The starting design is an 84-residue minibinder of four helices, set against a copper acquisition factor BIM1-like domain-containing protein. All structures and binding changes described here are computed predictions, not measurements.

Target sequence: MLHSTSATVSPITGLLLAFSIHINLISAAHAGFHVQYPWATRGPNPKIRPEIDQYNPFCGEILNSPTEFSHNFRTFLSFSGHPGDLITALYTRQRVPKQRKDFPHIILQEIPIQPSGQLCVNVTLQPFEPHIGDMGVMYFEARDPRTGVVVEYHCTDVKLVDERDALPEDHPAMCAAQNETLIPMPDEWL

Starting binder: MSEYLRERIEEAEGYGPEERRRIVLFAMRMTAHKLVFDAIRRGIKPTPRMRELVREIMRLLDAGIDLDRIAELLDELEEAIAAA

The binder's second helix spans the site. At one end, binder Arg8, Glu11, Tyr15 and Ile23 gather around target His34 and Trp39. In the middle, binder Phe26, Arg29, Met30 and His33 cover a patch that includes target Phe76 and Leu182. At the other end, binder Val36, Ala39, Ile40, Pro46 and the third helix surround target Trp189, while binder Arg41 forms a salt bridge with target Asp170.

## Position 34

Would a variant with arginine in place of Lys34 beat the starting design at binding the target?

Result: Most likely, yes, and it becomes the running best. On the second helix, the lysine grazes target Leu167 and Glu169, whereas the arginine grazes target Tyr37. Binder Arg41 also gains contact with target Pro168. These small changes do not clearly explain the gain.

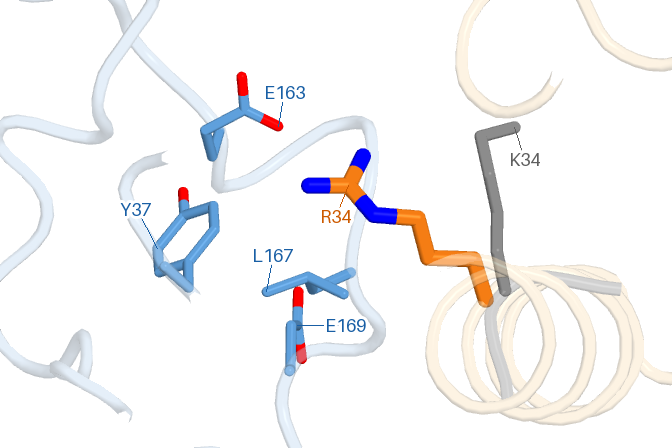
Arginine (orange) in place of Lys34 (gray), with target Tyr37, Glu163, Leu167 and Glu169 in blue. In every panel, a dashed line is a polar contact in that particular model; the text goes by what most predictions agree on, which may be fewer bonds.

## Positions 10, 19 and 46

Should we prioritize a variant with isoleucine in place of both Glu10 and Glu19, and arginine in place of Pro46?

Result: No; predicted binding falls steeply. Position 10 has no stable contact either way, and Ile19 settles against target His34. Arg46 keeps the loop's contact with target Trp189 and hydrogen-bonds to the backbone of target Glu188. However, the binder shifts, and its His33 loses target Met174 and Leu182. Removing the rigid proline may contribute, but the edits cannot be separated here.

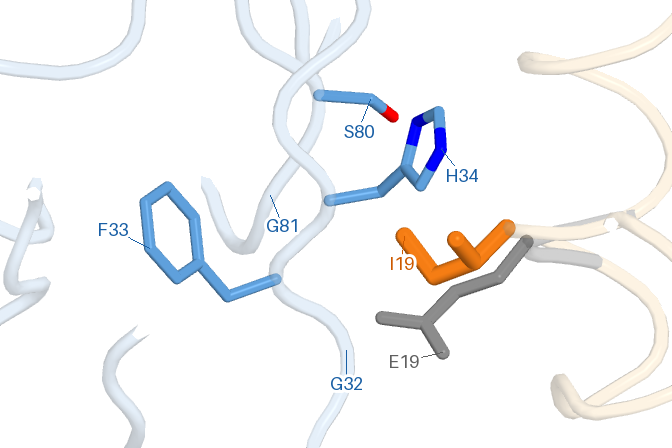
Isoleucine in place of Glu19 near target Gly32, Phe33 and His34, with the old binder overlaid on the new pose.

## Positions 11 and 22

What would you anticipate from alanine in place of Glu11 together with asparagine in place of Arg22?

Result: A large decline in predicted binding. Glu11 brushes target Trp39 and Pro46, while the short alanine finds no lasting partner. Position 22 trades a faint contact with target Ser80 for one with Gln36. The binder moves on the target, so light contacts may help to position it.

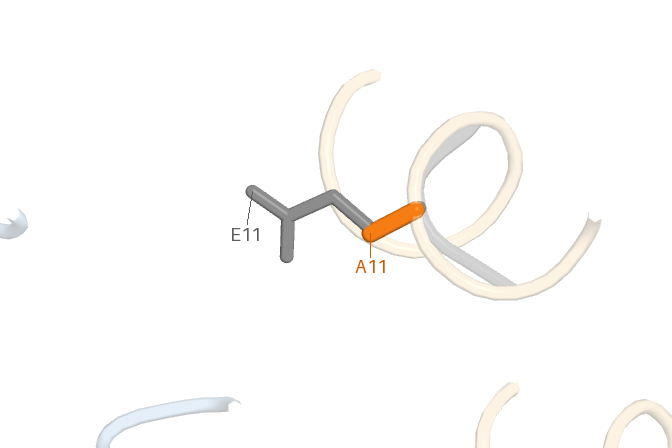
Alanine in place of Glu11, with the old binder overlaid on the new pose and no target residue near enough to draw.

## Position 7

Does arginine in place of Glu7 improve recognition of the target?

Result: No, modelled recognition worsens. Neither side chain holds a contact with the target from this spot on the first helix, so contacts do not explain the cost of reversing the charge.

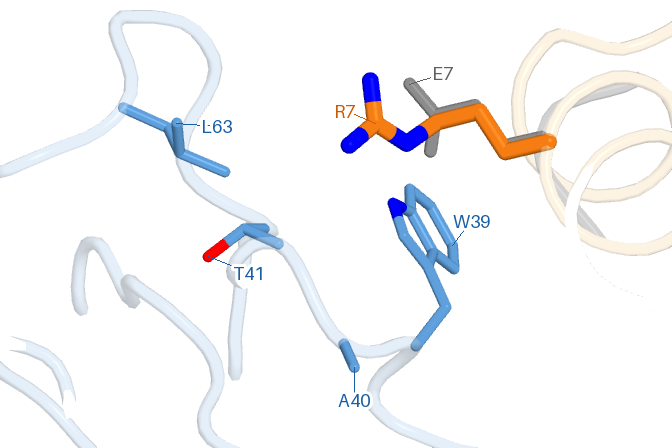
Arginine in place of Glu7, with target Trp39, Ala40, Thr41 and Leu63 and the old binder overlaid on the new pose.

## Position 41

If a variant with lysine in place of Arg41 were built, would it beat the running best?

Result: Probably not; it is predicted to fall far short. Arg41 rests against target Pro168, whereas lysine only skims target Arg164, Asp165 and Asp170. Binder His33 also loses target Met174. Since the charge is unchanged, arginine's reach and broad, flat tip may be what matters.

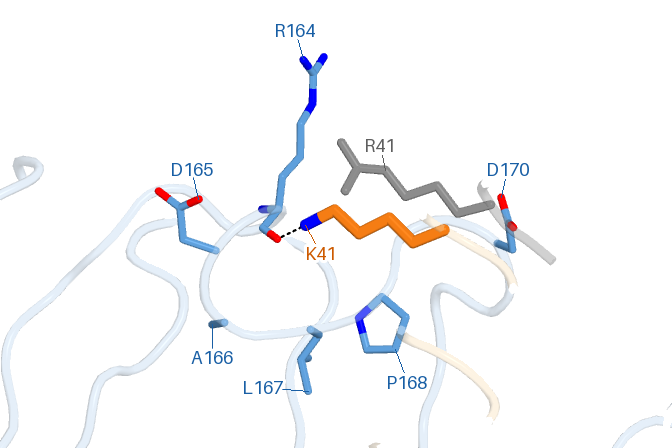
Lysine in place of Arg41, with target Arg164, Asp165, Pro168 and Asp170.

## Positions 29, 37 and 41

Is a variant with tyrosine in place of both Arg29 and Arg41, and leucine in place of Phe37, worth prioritizing?

Result: No; expected binding drops sharply. In the running best, these arginines touch target Leu182 and Pro168 respectively, and Phe37 lies among target Pro168, His171, Ile183 and Pro186. The variant cannot be placed reliably, so its contacts are unknown. Changing three contact residues on the central helix may remove too much support.

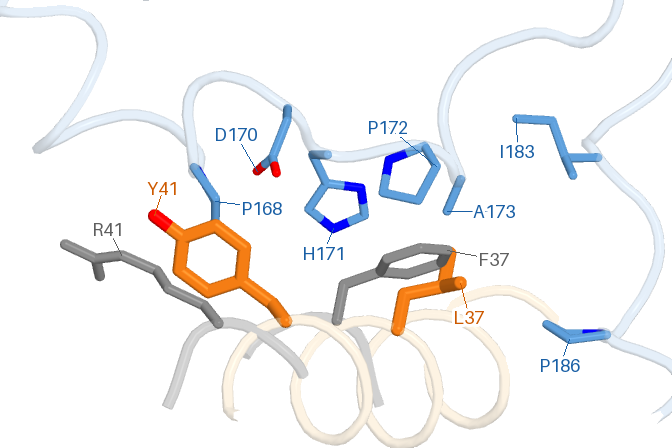
Leucine in place of Phe37 and tyrosine in place of Arg41, with target Pro168, His171, Ile183 and Pro186.

## Positions 23 and 36

If you tried proline in place of Ile23 and methionine in place of Val36, what would you expect?

Result: A steep predicted decline in binding. Ile23 normally meets target His34, and Val36 fits against target Met185, Pro186 and Trp189. No dependable arrangement emerges for the variant. Proline could distort the second helix, methionine could crowd the interface, or both.

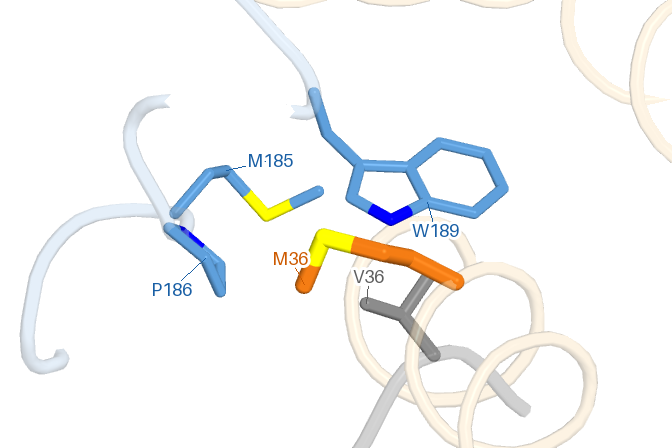
Methionine in place of Val36, with target Met185, Pro186 and Trp189.

## Positions 14 and 34

Do phenylalanine in place of Gly14 and lysine in place of Arg34 confer better recognition?

Result: No, predicted recognition worsens. The new ring on the first helix leans on target Pro46 and Lys47, which glycine scarcely reaches, and Lys34 meets target Glu169. Meanwhile, binder Arg41 loses target Pro168. Added contact evidently need not make a better design.

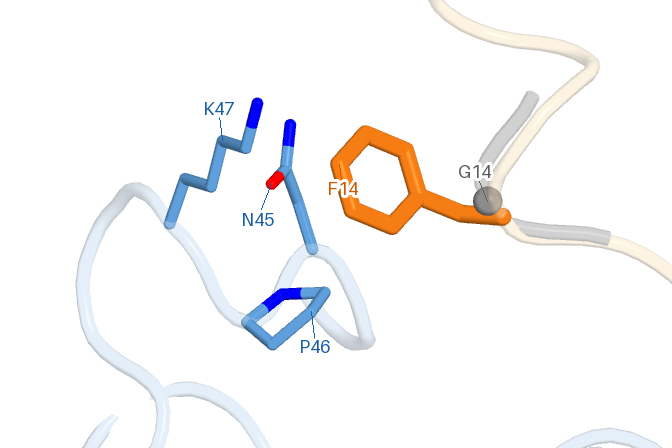
Phenylalanine in place of Gly14 near target Asn45, Pro46 and Lys47, with the old binder overlaid on the new pose.

## Positions 37, 39 and 41

Would tyrosine in place of both Phe37 and Arg41, with phenylalanine in place of Ala39, outdo the running best?

Result: Probably not; its computed binding falls short. Tyr37 keeps the old ring's partners and adds a hydrogen bond to the backbone of target Pro184. Phe39 touches target Trp189, as alanine does. Tyr41, though, gives up target Pro168 and only brushes Glu169. Given the lysine variant at position 41, losing that arginine is a plausible cause.

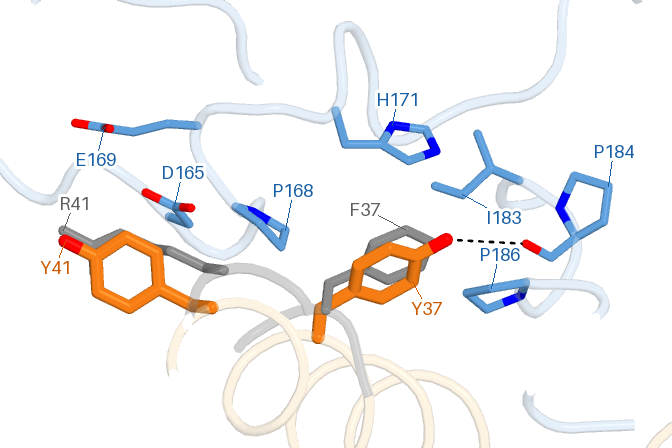
Tyrosine in place of both Phe37 and Arg41, with target Pro168, Glu169, His171, Pro184 and Pro186.

## Positions 11 and 33

Should we prioritize aspartate in place of Glu11 combined with leucine in place of His33?

Result: Yes; predicted binding rises, and both edits join Arg34 in the running best. Asp11 turns a glancing contact with target Trp39 into close packing and a hydrogen bond. Leu33 gives up histidine's hydrogen bond to the backbone of target Ile183 but nestles among Met174, Leu182, Ile183 and Met185, a nonpolar patch that should suit it. Binder Met30 also gains target Leu182. Either edit, or both, could be responsible.

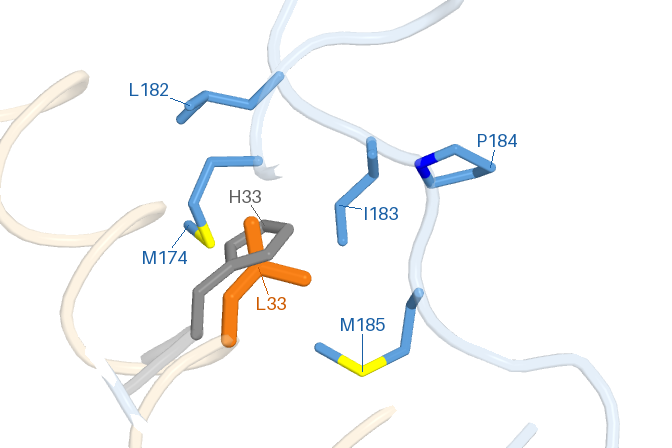
Leucine in place of His33, with target Met174, Leu182, Ile183 and Met185.

## Position 46

What outcome would you anticipate for valine in place of Pro46?

Result: A large loss of predicted binding. Valine keeps target Trp189 but loses Glu188, and distant contacts change too, with binder Met30 leaving target Leu182. Both valine and arginine here appear in much poorer variants, suggesting that proline shapes the loop between the second and third helices.

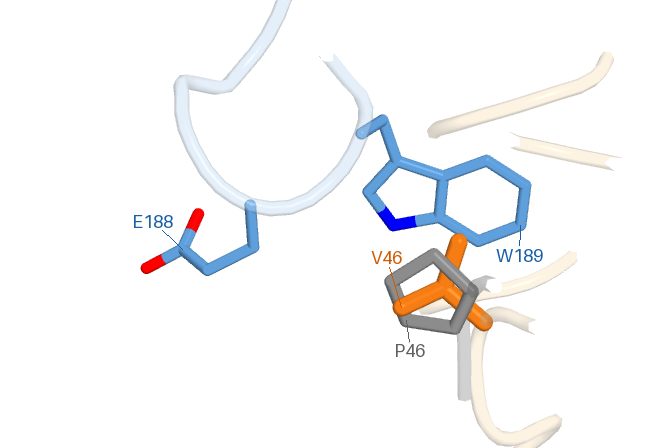
Valine in place of binder Pro46, with target Glu188 and Trp189.

## Position 34 revisited

Does lysine in place of Arg34, on its own, improve recognition?

Result: No; predicted recognition is about the same, and arginine stays. In the running best, Arg34 hydrogen-bonds to the backbone of target Ala166, while lysine merely grazes target Pro168. That bond appears dispensable, and arginine's earlier advantage seems to depend on the surrounding sequence.

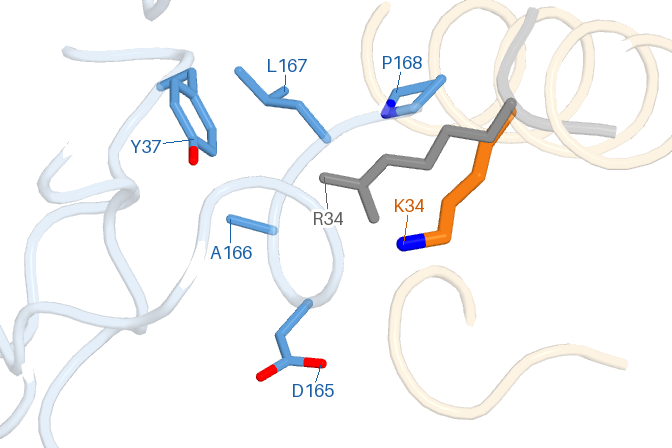
Lysine in place of Arg34, with target Tyr37, Ala166 and Pro168.

## Position 36

Assuming a variant with only methionine in place of Val36 were built, would it beat the running best?

Result: Probably not; its expected binding is far poorer. Valine sits against target Met185, Pro186 and Trp189, but with methionine the binder again has no trustworthy placement. This edit is damaging even without proline at position 23, plausibly because the space fits only a compact side chain.

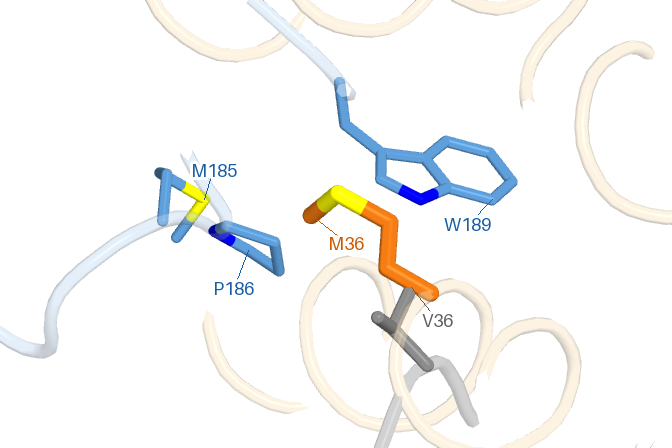
Methionine in place of Val36, shown with target Met185, Pro186 and Trp189.

## Positions 19 and 51

Do arginine in place of Glu19 and methionine in place of Arg51 deserve priority?

Result: No; modelled binding falls. Where Glu19 makes only faint contacts, Arg19 meets target Gly32 and forms a salt bridge with target Glu152. Met51 keeps target Trp189 but loses Leu190 and the hydrogen bond to the Glu188 backbone, which its side chain cannot donate. Binder Leu33 also loses target Met174 and Ile183. These losses may outweigh the new salt bridge.

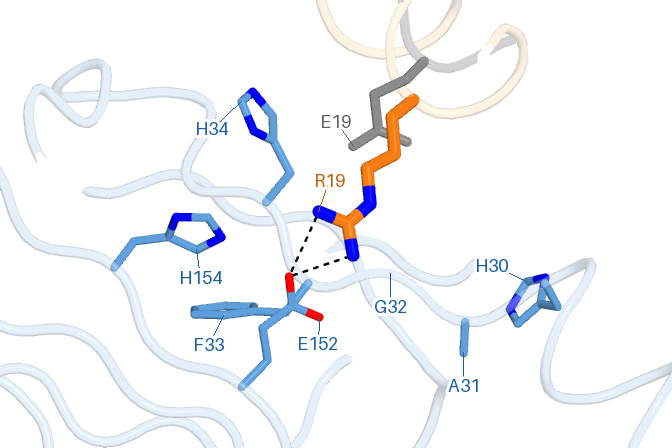
Arginine in place of Glu19, with target Gly32, His34 and Glu152.

## Positions 11, 30 and 54

What would you expect from tyrosine in place of both Asp11 and Met30, with isoleucine in place of Val54?

Result: An improvement in predicted binding, and all three edits are kept. Tyr11 switches from target Trp39 to His34, lying against it and hydrogen-bonding to it. Binder Tyr4 and Glu7 now cover target Trp39, and Tyr4 bonds to the backbone of target Gln36. Tyr30 retains target Phe76 and Leu182 and adds Tyr37 and Met174, so its ring may fill this largely nonpolar patch better. Ile54 keeps valine's partners, target Met185 and Trp189. No one edit can take the credit.

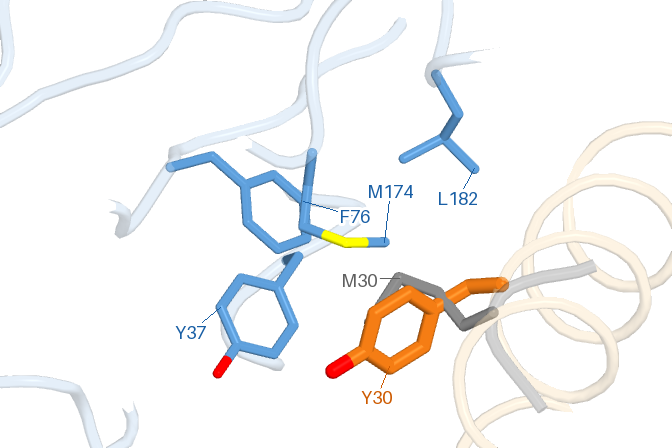
Tyrosine in place of Met30, with target Tyr37, Phe76, Met174 and Leu182.

## What this target wants

That last variant is the best overall, with a confidently modelled interface and far better predicted binding than the start. It carries Tyr11, Tyr30, Leu33, Arg34 and Ile54.

Final binder: MSEYLRERIEYAEGYGPEERRRIVLFAMRYTALRLVFDAIRRGIKPTPRMRELIREIMRLLDAGIDLDRIAELLDELEEAIAAA

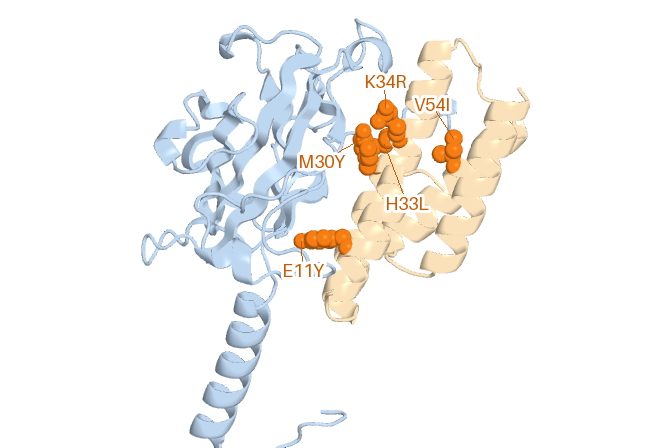
The final complex, with the target pale blue, the binder pale orange and the side chains that differ from the start as orange spheres.

The predictions favor a nonpolar face on the binder's second helix, laid along target Phe76, Met174 and the stretch from Leu182 to Pro186. That means aromatic rings at positions 26, 30 and 37, leucine at 33 and a compact valine at 36. Target Trp189 is enclosed by binder Val36, Ala39, Ile40, Pro46, Met50, Arg51 and Ile54.

Around this core, they favor side chains that both pack and hydrogen-bond: binder Tyr11 at target His34, binder Tyr4 and Arg8 around target Trp39, and binder Arg41 and Arg51 at the backbones of target Asp165 and Glu188. The choices at positions 11, 30, 33 and 54 are supported only in combination.

The single edits give the clearest predicted warnings: avoid methionine at 36, lysine at 41, valine at 46 and arginine at 7. A new contact or salt bridge is no assurance of better predicted binding when established contacts are lost along the way.